# Designing a minibinder against a DUF2480 family protein

The target is a DUF2480 family protein: MSEIVNRVANSPIVTIDLEEYYGQGTDRVLFDLKVFLFQELVLKERDFRKALKELDWEQYRGKFVAVDCTVDAIVPTWAYMLVVTYLEGVAKDVAVGSVEDLERYLFQKALMAIDPATFEGRPVVIKGCSKFPVPIFAYGEVVRLLKGKAKSIMYGEPCSTVPVYKRPK

The starting binder: NEEEEEEVKENEKKLTGKKKKMFKKMKKILKQNSAQFLVILVKLINDDDDDDDDDEEIKAKASDYKGVSKLKQLKVLAVLLLHSKNQ

Predicted structure:
């Protein structure tokens, strides 16, 4: 029986909702090195190391933490590394950078769960709707992952879509 | 830039006595030997007045400052001197 030949052509549209990859329910926190700076200009090593030893790191437990400096100051590279040594094993996840950099990092990790082979020959709809601040990075990344496999990629809802890509031939 | 230059000038004007003399001396060092300036600046940032400091450790710490403009290095120096307890 040759029914398998047409299953890909007759398969239902696959919908990807990027809100499911957002990691909702987990707080995002900015660890801002600004608060440890001398005059918002420069980091004094002895004072900084003392402040970190005295900090209550449990406040970050179970949270996504961005480690950044939001003022134009001189922060040595090792200072970011030292903060990460305190956060690793306490925070749920950590990225050095802005909160925006953290969201990109989290999505890049979460989208690794997508197996592009499961979309081979299928029309795919990427849902447009955002109760959460899904970064535009994620929409581009999902296209990058699927272009080699999907029959077509559309944006929107199954009954009201914007075409983005269609496999040639 | 012009705004940063004015900030450095304003901070220099607030310096008095030994601190102002040191700032002027350091400006000459920056012009003549920027590596020496950074070593001294790192010692001041970290409040390190031990003359027998490990030179390789200080040079390693100074490497984080090589990408910082000369003007910003002077701004940091002026601010450090303004907040120093020594007159």
């Amino acid at each position: 029986m040759s029914e398998i030949v047409n299953r890909v052509a007759n398969s239902p549209i696959v919908t990807i909702d990027l809100e499911e990859y957002y990691g909702q329910g987990t707080d995002r926190v900015l660890f801002d090195l600004k608060v440890f700076l001398f005059q918002e200009l420069v980091l004094k090593e002895r004072d900084f190391r003392k402040a970190l030893k005295e900090l209550d790191w449990e406040q970050y437990r179970g949270k996504f933490v961005a480690v950044d400096c939001t003022v134009d100051a001189i922060v040595p590279t090792w200072a970011y590394m030292l903060v990460v040594t305190y956060l690793e094993g306490v925070a749920k996840d950590v990225a050095v950078g802005s909160v925006e950099d953290l969201e990109r990092y989290l999505f890049q990790k979460a989208l690794m769960a997508i197996d592009p082979a499961t979309f081979e020959g299928r029309p795919v709809v990427i849902k447009g709707c955002s109760k959460f601040p899904v970064p535009i990075f994620a929409y581009g990344e999902v296209v990058r992952l699927l272009k080699g496999k999907a029959k077509s990629i559309m944006y929107g809802e199954p009954c009201s879509t914007v075409p983005v890509y269609k496999r040639p031939k | 830039n012009e705004e940063e230059e004015e900030e450095v000038k304003e901070n220099e004007k607030k310096l008095t006595g030994k601190k102002k003399k040191m700032f002027k001396k350091m400006k000459k060092i920056l012009k003549q030997n920027s590596a020496q300036f950074l070593v001294i600046l790192v010692k001041l940032i970290n409040d390190d007045d031990d003359d027998d400091d490990d030179d390789e450790e200080i040079k390693a710490k100074a490497s984080d400052y090589k990408g910082v403009s000369k003007l910003k290095q002077l701004k940091v120096l002026a601010v450090l001197l303004l907040h120093s307890k020594n007159q």

No experiments stand behind the structures or binding outcomes here; all are predictions.

## Around the target's Ile74 and Glu45

The binder's Asp64 rests on the target's Pro76, Lys72 forms a salt bridge with Asp72 and touches Ile74, and Val76 lies against Val42 and Ile74. Would Asp64→Glu, Lys72→Asn and Val76→Tyr be a gain or a loss for binding?

A large predicted loss, with no reliable bound structure. Asparagine cannot keep the salt bridge, and tyrosine may be too bulky for valine's place.

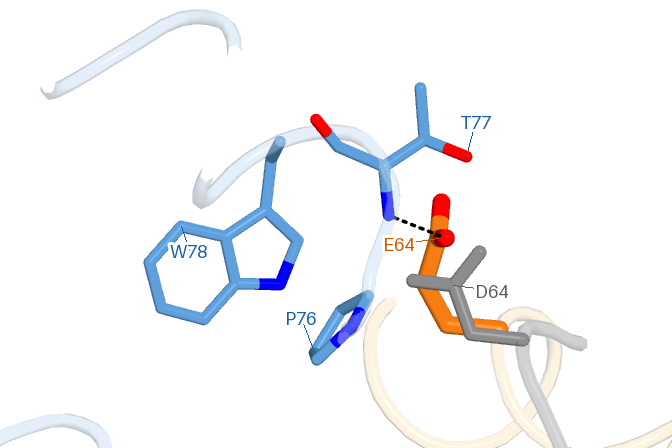
Asp64→Glu near the target's Pro76, Thr77 and Trp78, with the old side chain gray, the new one orange and target residues blue. Dashes in these pictures mark polar contacts in a single prediction; the discussion ignores those that don't recur across predictions.

Does combining Ile45→Trp, Lys72→Gln and Lys75→Tyr weaken or strengthen the association? Ile45 touches the target's Val42 and Lys44, Lys72 pairs with its Asp72, and Lys75 leans on its Leu41.

It is predicted to weaken it greatly, leaving the binder's placement uncertain. The new rings may crowd the surface just as the charge pair disappears.

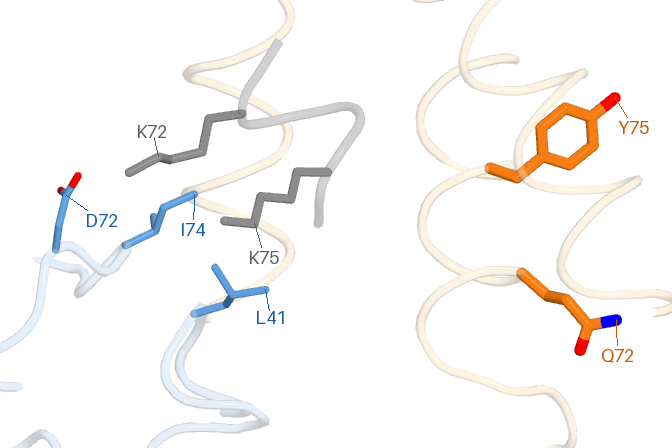
Lys72→Gln and Lys75→Tyr, overlaid on the earlier pose, with the target's Leu41, Asp72 and Ile74.

The target's Glu45 makes a backbone hydrogen bond with Asn46 and a salt bridge with Lys61, while the binder's Val76 covers Val42 and Ile74. Would Asn46→Arg, Lys61→Gly and Val76→Asn be worth keeping?

No, predicted binding declines steeply, and no convincing complex forms. Glycine removes a charge and may loosen its helix, while asparagine puts a polar group against greasy side chains.

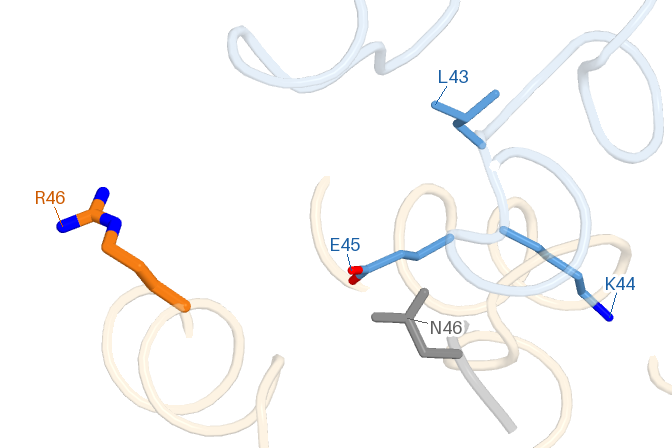
Asn46→Arg, overlaid on the earlier pose, beside the target's Leu43, Lys44 and Glu45.

## The target's stretch from Asp72 to Thr77

Assume Ile45→Val, Gly67→Lys and Lys72→Leu are introduced. Ile45 meets the target's Val42 and Lys44, Gly67 has no lasting contact, and Lys72 meets Asp72 and Ile74. Is binding predicted to drop?

No, it is predicted to rise, and this variant becomes the running best. Val45 keeps the same partners, Lys67 hydrogen-bonds to the target's Thr77, and Leu72 settles against Asp72 and Ala73. The salt bridge is evidently dispensable here. The new bond, the new packing or a steadier helix without glycine could each contribute.

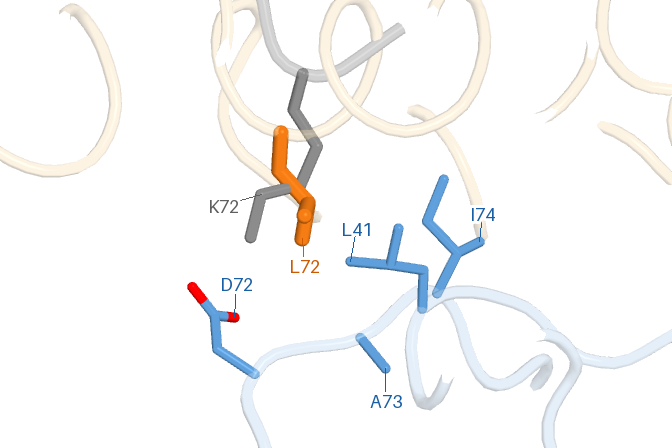
Lys72→Leu among the target's Leu41, Asp72, Ala73 and Ile74.

The binder's Glu4 sits near the like-charged Asp72 of the target, Val68 touches Ile74, and Leu72 touches Asp72 and Ala73. Are Glu4→Pro, Val68→Leu and Leu72→Ala a gain or a loss?

A heavy predicted loss, without a dependable binding position. Alanine probably gives up leucine's packing, though a larger residue at 68 or a proline in the first helix could also hurt.

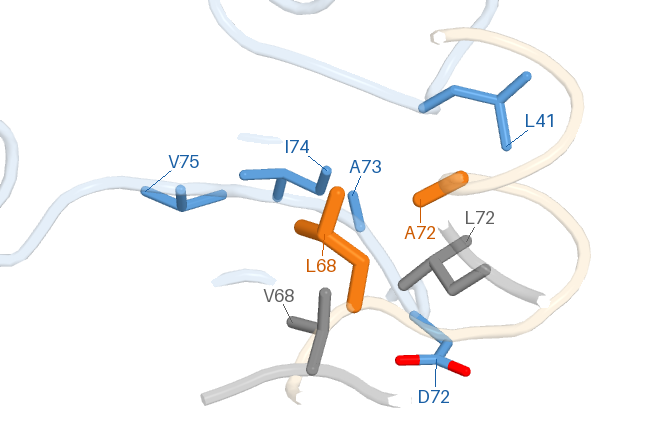
Leu72→Ala and Val68→Leu, overlaid on the earlier pose, near the target's Leu41, Asp72 and Ile74.

In the running best, Asp47 only grazes the target's Arg46, while Asp64 touches Pro76 and Thr77 and hydrogen-bonds to the latter, backbone included. Do Asp47→Tyr and Asp64→Glu weaken or strengthen the association?

They strengthen it in the prediction, and both are carried forward. Glu64 preserves the hydrogen bonds and the Pro76 contact. Tyr47 finds no stable partner, but the binder's Asp48 and Asp51 now form salt bridges with Arg46, perhaps because the acidic loop rearranges. Glu64 also appeared in the first variant, so it is unlikely to explain that loss alone.

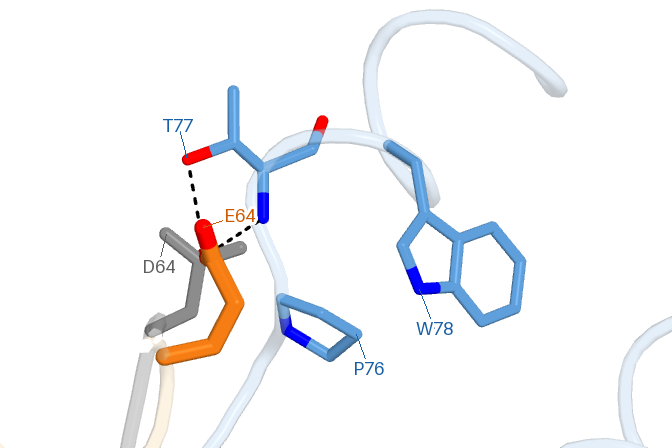
Asp64→Glu beside the target's Pro76, Thr77 and Trp78.

## The acidic loop and the neighboring helices

The binder's Tyr47, Lys66 and Gln87 make no sustained contact with the target. Would Tyr47→Asp, Lys66→Val and Gln87→Asn be worth adopting?

No, predicted binding falls sharply and the binding position becomes unclear. Direct contacts do not explain this. Asp47 might undo the loop arrangement, or valine, a poor helix former, might unsettle the helix carrying Glu64 and Lys67.

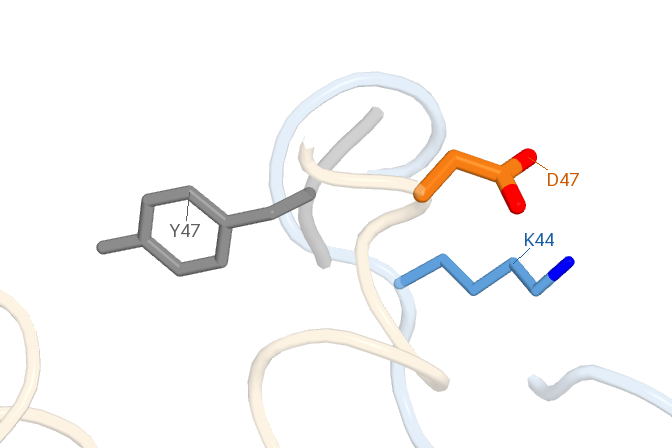
Tyr47→Asp near the target's Lys44.

Lys61 pairs with the target's Glu45, Glu64 holds Pro76 and Thr77, and Val76 now touches Leu41, Val42 and Ile74. With Lys61→Tyr, Glu64→Arg and Val76→Leu, is binding predicted to drop?

Yes, a long way, and no trustworthy complex emerges. Tyrosine forfeits the salt bridge, and arginine cannot replace glutamate as a hydrogen-bond acceptor. Leucine may also fit poorly.

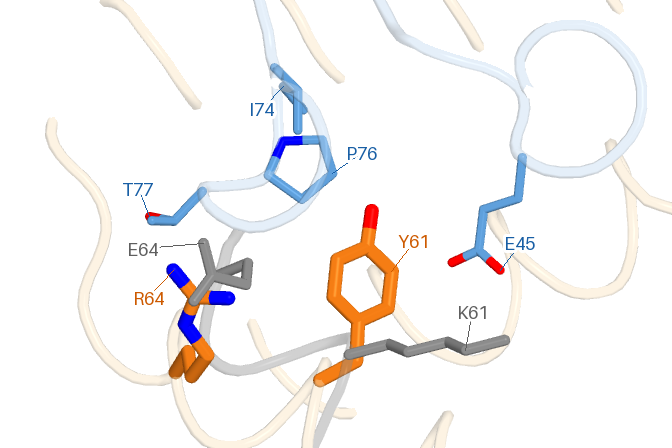
Lys61→Tyr and Glu64→Arg, overlaid on the earlier pose, with the target's Glu45, Ile74, Pro76 and Thr77.

Would Asp48→Ile, Asp51→Gly and Val76→Leu be a gain or a loss? The aspartates pair with the target's Arg46, and the valine sits against Leu41, Val42 and Ile74.

A major predicted loss, with the binder not reliably placed. Losing the salt bridges is a plausible cause. So is leucine, since every replacement of Val76 so far has accompanied a steep decline, although always alongside other changes.

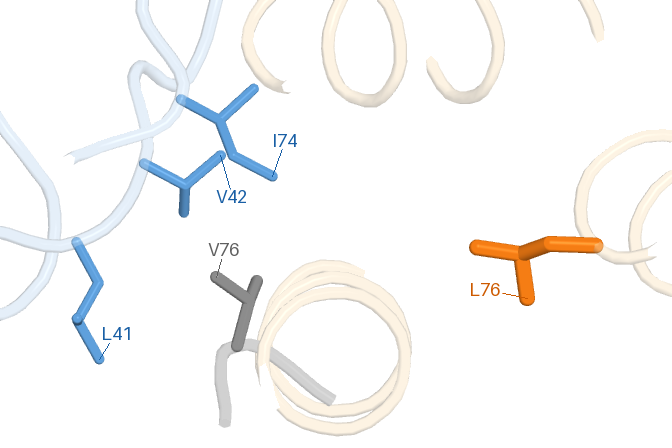
Val76→Leu, overlaid on the earlier pose, against the target's Leu41, Val42 and Ile74.

Val45 contacts the target's Val42 and Lys44, Glu64 its Pro76 and Thr77, and Leu72 its Asp72 and Ala73. Does restoring the starting residues through Val45→Ile, Glu64→Asp and Leu72→Lys weaken or strengthen the association?

It weakens the predicted association severely, with no clear bound arrangement. Lys67 and Tyr47 remain, so they are not enough by themselves. At least one of the reversed changes seems to matter.

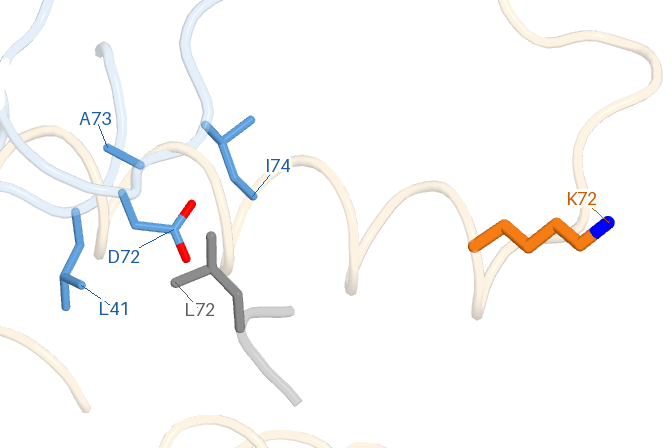
Leu72→Lys, overlaid on the earlier pose, by the target's Leu41, Asp72, Ala73 and Ile74.

The binder's His83 lies on the target's Phe38 and Gln39 and hydrogen-bonds to Gln39, while Glu64 bonds to Thr77 and Leu72 meets Asp72 and Ala73. Are Glu64→Phe, Leu72→Tyr and His83→Gln worth keeping?

No, predicted binding is far poorer, and the complex is ill defined. Phenylalanine's side chain cannot make glutamate's hydrogen bonds, tyrosine may overfill leucine's spot, and glutamine lacks a ring to lay against Phe38.

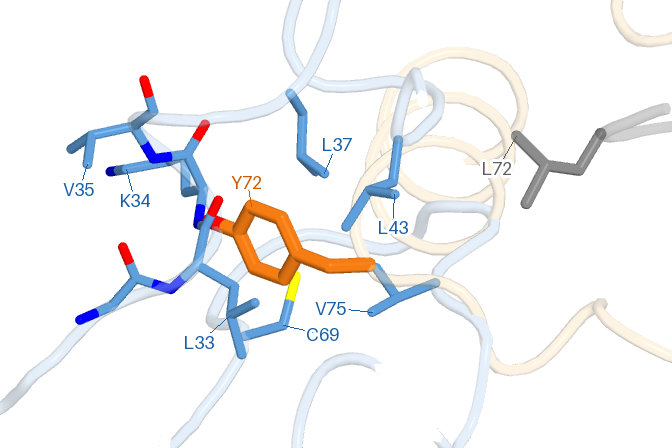
Leu72→Tyr, overlaid on the earlier pose, with target residues including Leu33, Leu37, Leu43 and Val75.

## At the margins of the interface

Suppose Ile29→Met, Asp52→Glu and Ser63→Gln are made, all at binder positions without a regular target contact. Is binding predicted to drop?

No, it is predicted to improve, making this the running best. The new residues also stay clear of the target, so contacts offer no explanation. One possibility is a steadier binder, since glutamine suits a helix better than serine.

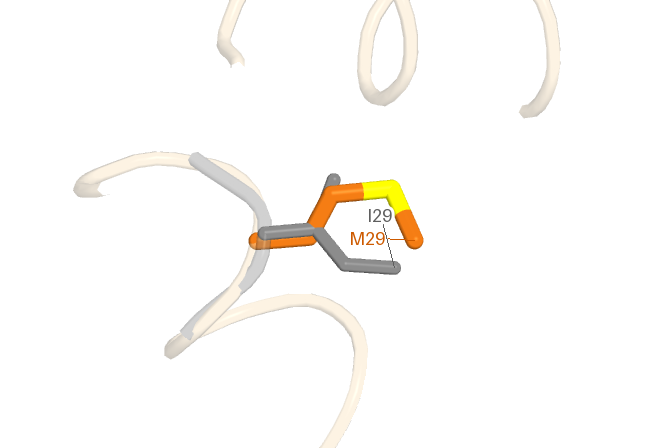
Ile29→Met, with no target residue close enough to draw.

Glu4 still lies near the target's Asp72, while Asn11 and Gln87 have no steady partner there. Would Glu4→Leu, Asn11→Asp and Gln87→Asn be a gain or a loss?

Neither one: predicted binding is about level, and the running best stays. None of the new residues engages the target, and removing the like-charge pairing brings no evident benefit. Asn87 is tolerated here, which casts more suspicion on Asp47 and Val66 in the earlier variant containing it.

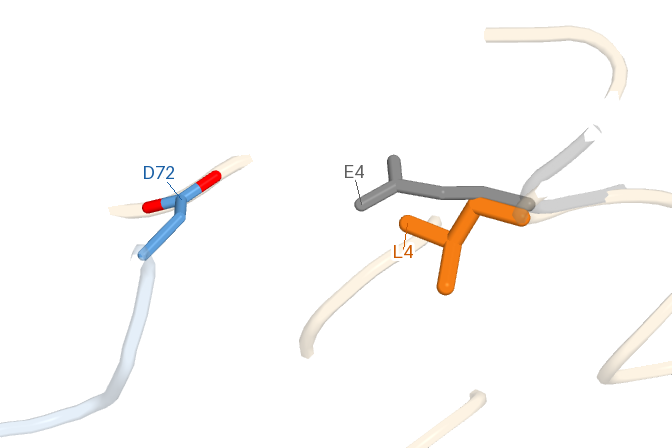
Glu4→Leu near the target's Asp72.

Does Glu4→Leu, again taking an acid away from the target's Asp72, weaken or strengthen the association when joined by Lys24→Leu and Asn86→Ser? Neither Lys24 nor Asn86 consistently touches the target.

The variant is predicted to weaken it greatly. The new residues make no lasting contacts, but Asn46 and Lys61 stop packing against the target's Glu45. Since Leu4 was just tolerated, an indirect effect of the other changes seems more likely.

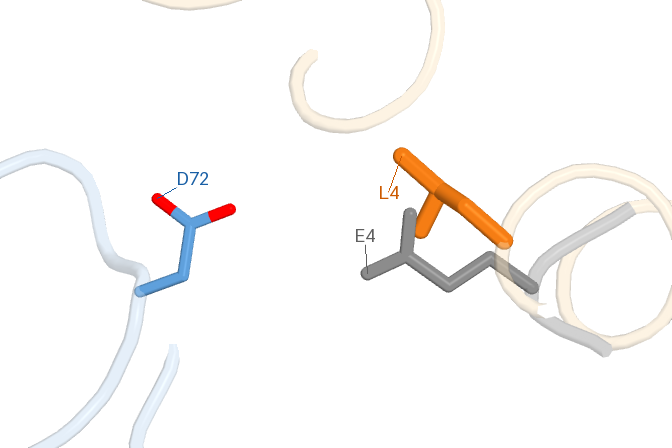
Glu4→Leu and the target's Asp72.

## The helix facing Glu45, Ile74 and Thr77

Lys61 lies against the target's Glu45 and pairs with its charge, Glu64 grips Pro76 and Thr77, and Tyr65 covers Ile74. Would Lys61→Tyr, Glu64→Phe and Tyr65→Glu be worth adopting?

No, predicted binding declines drastically, with no credible bound structure. The changes probably mismatch this whole helix face, putting rings opposite polar partners and a charge opposite isoleucine.

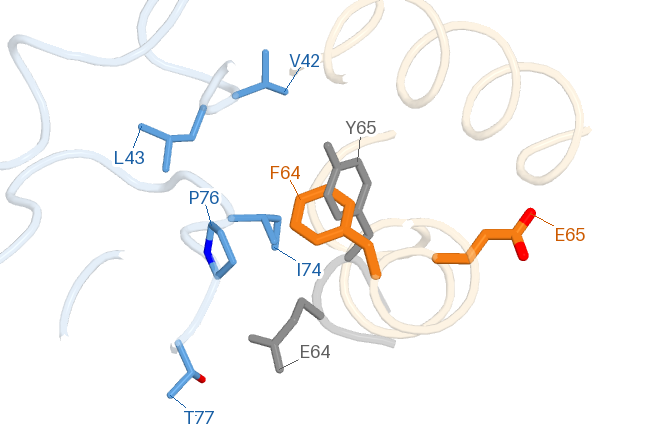
Glu64→Phe and Tyr65→Glu near the target's Val42, Leu43, Ile74, Pro76 and Thr77.

## What this target wants

The best design carries Ile29→Met, Ile45→Val, Asp47→Tyr, Asp52→Glu, Ser63→Gln, Asp64→Glu, Gly67→Lys and Lys72→Leu. It is predicted to bind far better than the start, with a confidently modelled interface.

Its sequence: NEEEEEEVKENEKKLTGKKKKMFKKMKKMLKQNSAQFLVILVKLVNYDDDDEDDDEEIKAKAQEYKKVSKLLQLKVLAVLLLHSKNQ

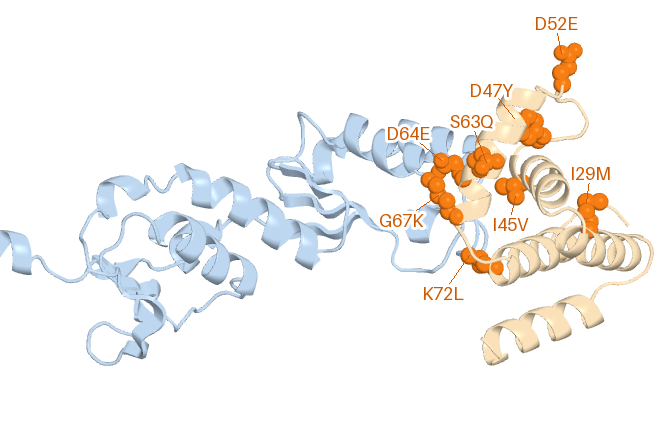
The final complex, with the target pale blue, the binder pale orange and changed side chains as orange spheres.

The predictions favor compact nonpolar side chains at the center: the binder's Val76 against the target's Leu41, Val42 and Ile74, Val45 against Val42 and Lys44, and Leu72 against Asp72 and Ala73. Tyr65 and Val68 cover the target's Ile74, while Lys75, Val79, Leu80 and His83 extend the contact over its Phe38, Gln39 and Leu41.

Around that center, they favor matched polar partners: Asn46 and a positive Lys61 for the target's Glu45, acids at 48 and 51 for its Arg46, and Glu64 and Lys67 to hydrogen-bond with its Thr77.

They disfavor larger or polar replacements for Val76, rings at 61 or 64, and stripping the loop's acids at 48 and 51. Because the changes came in groups, these preferences remain inferences, and even positions that never touch the target deserve care.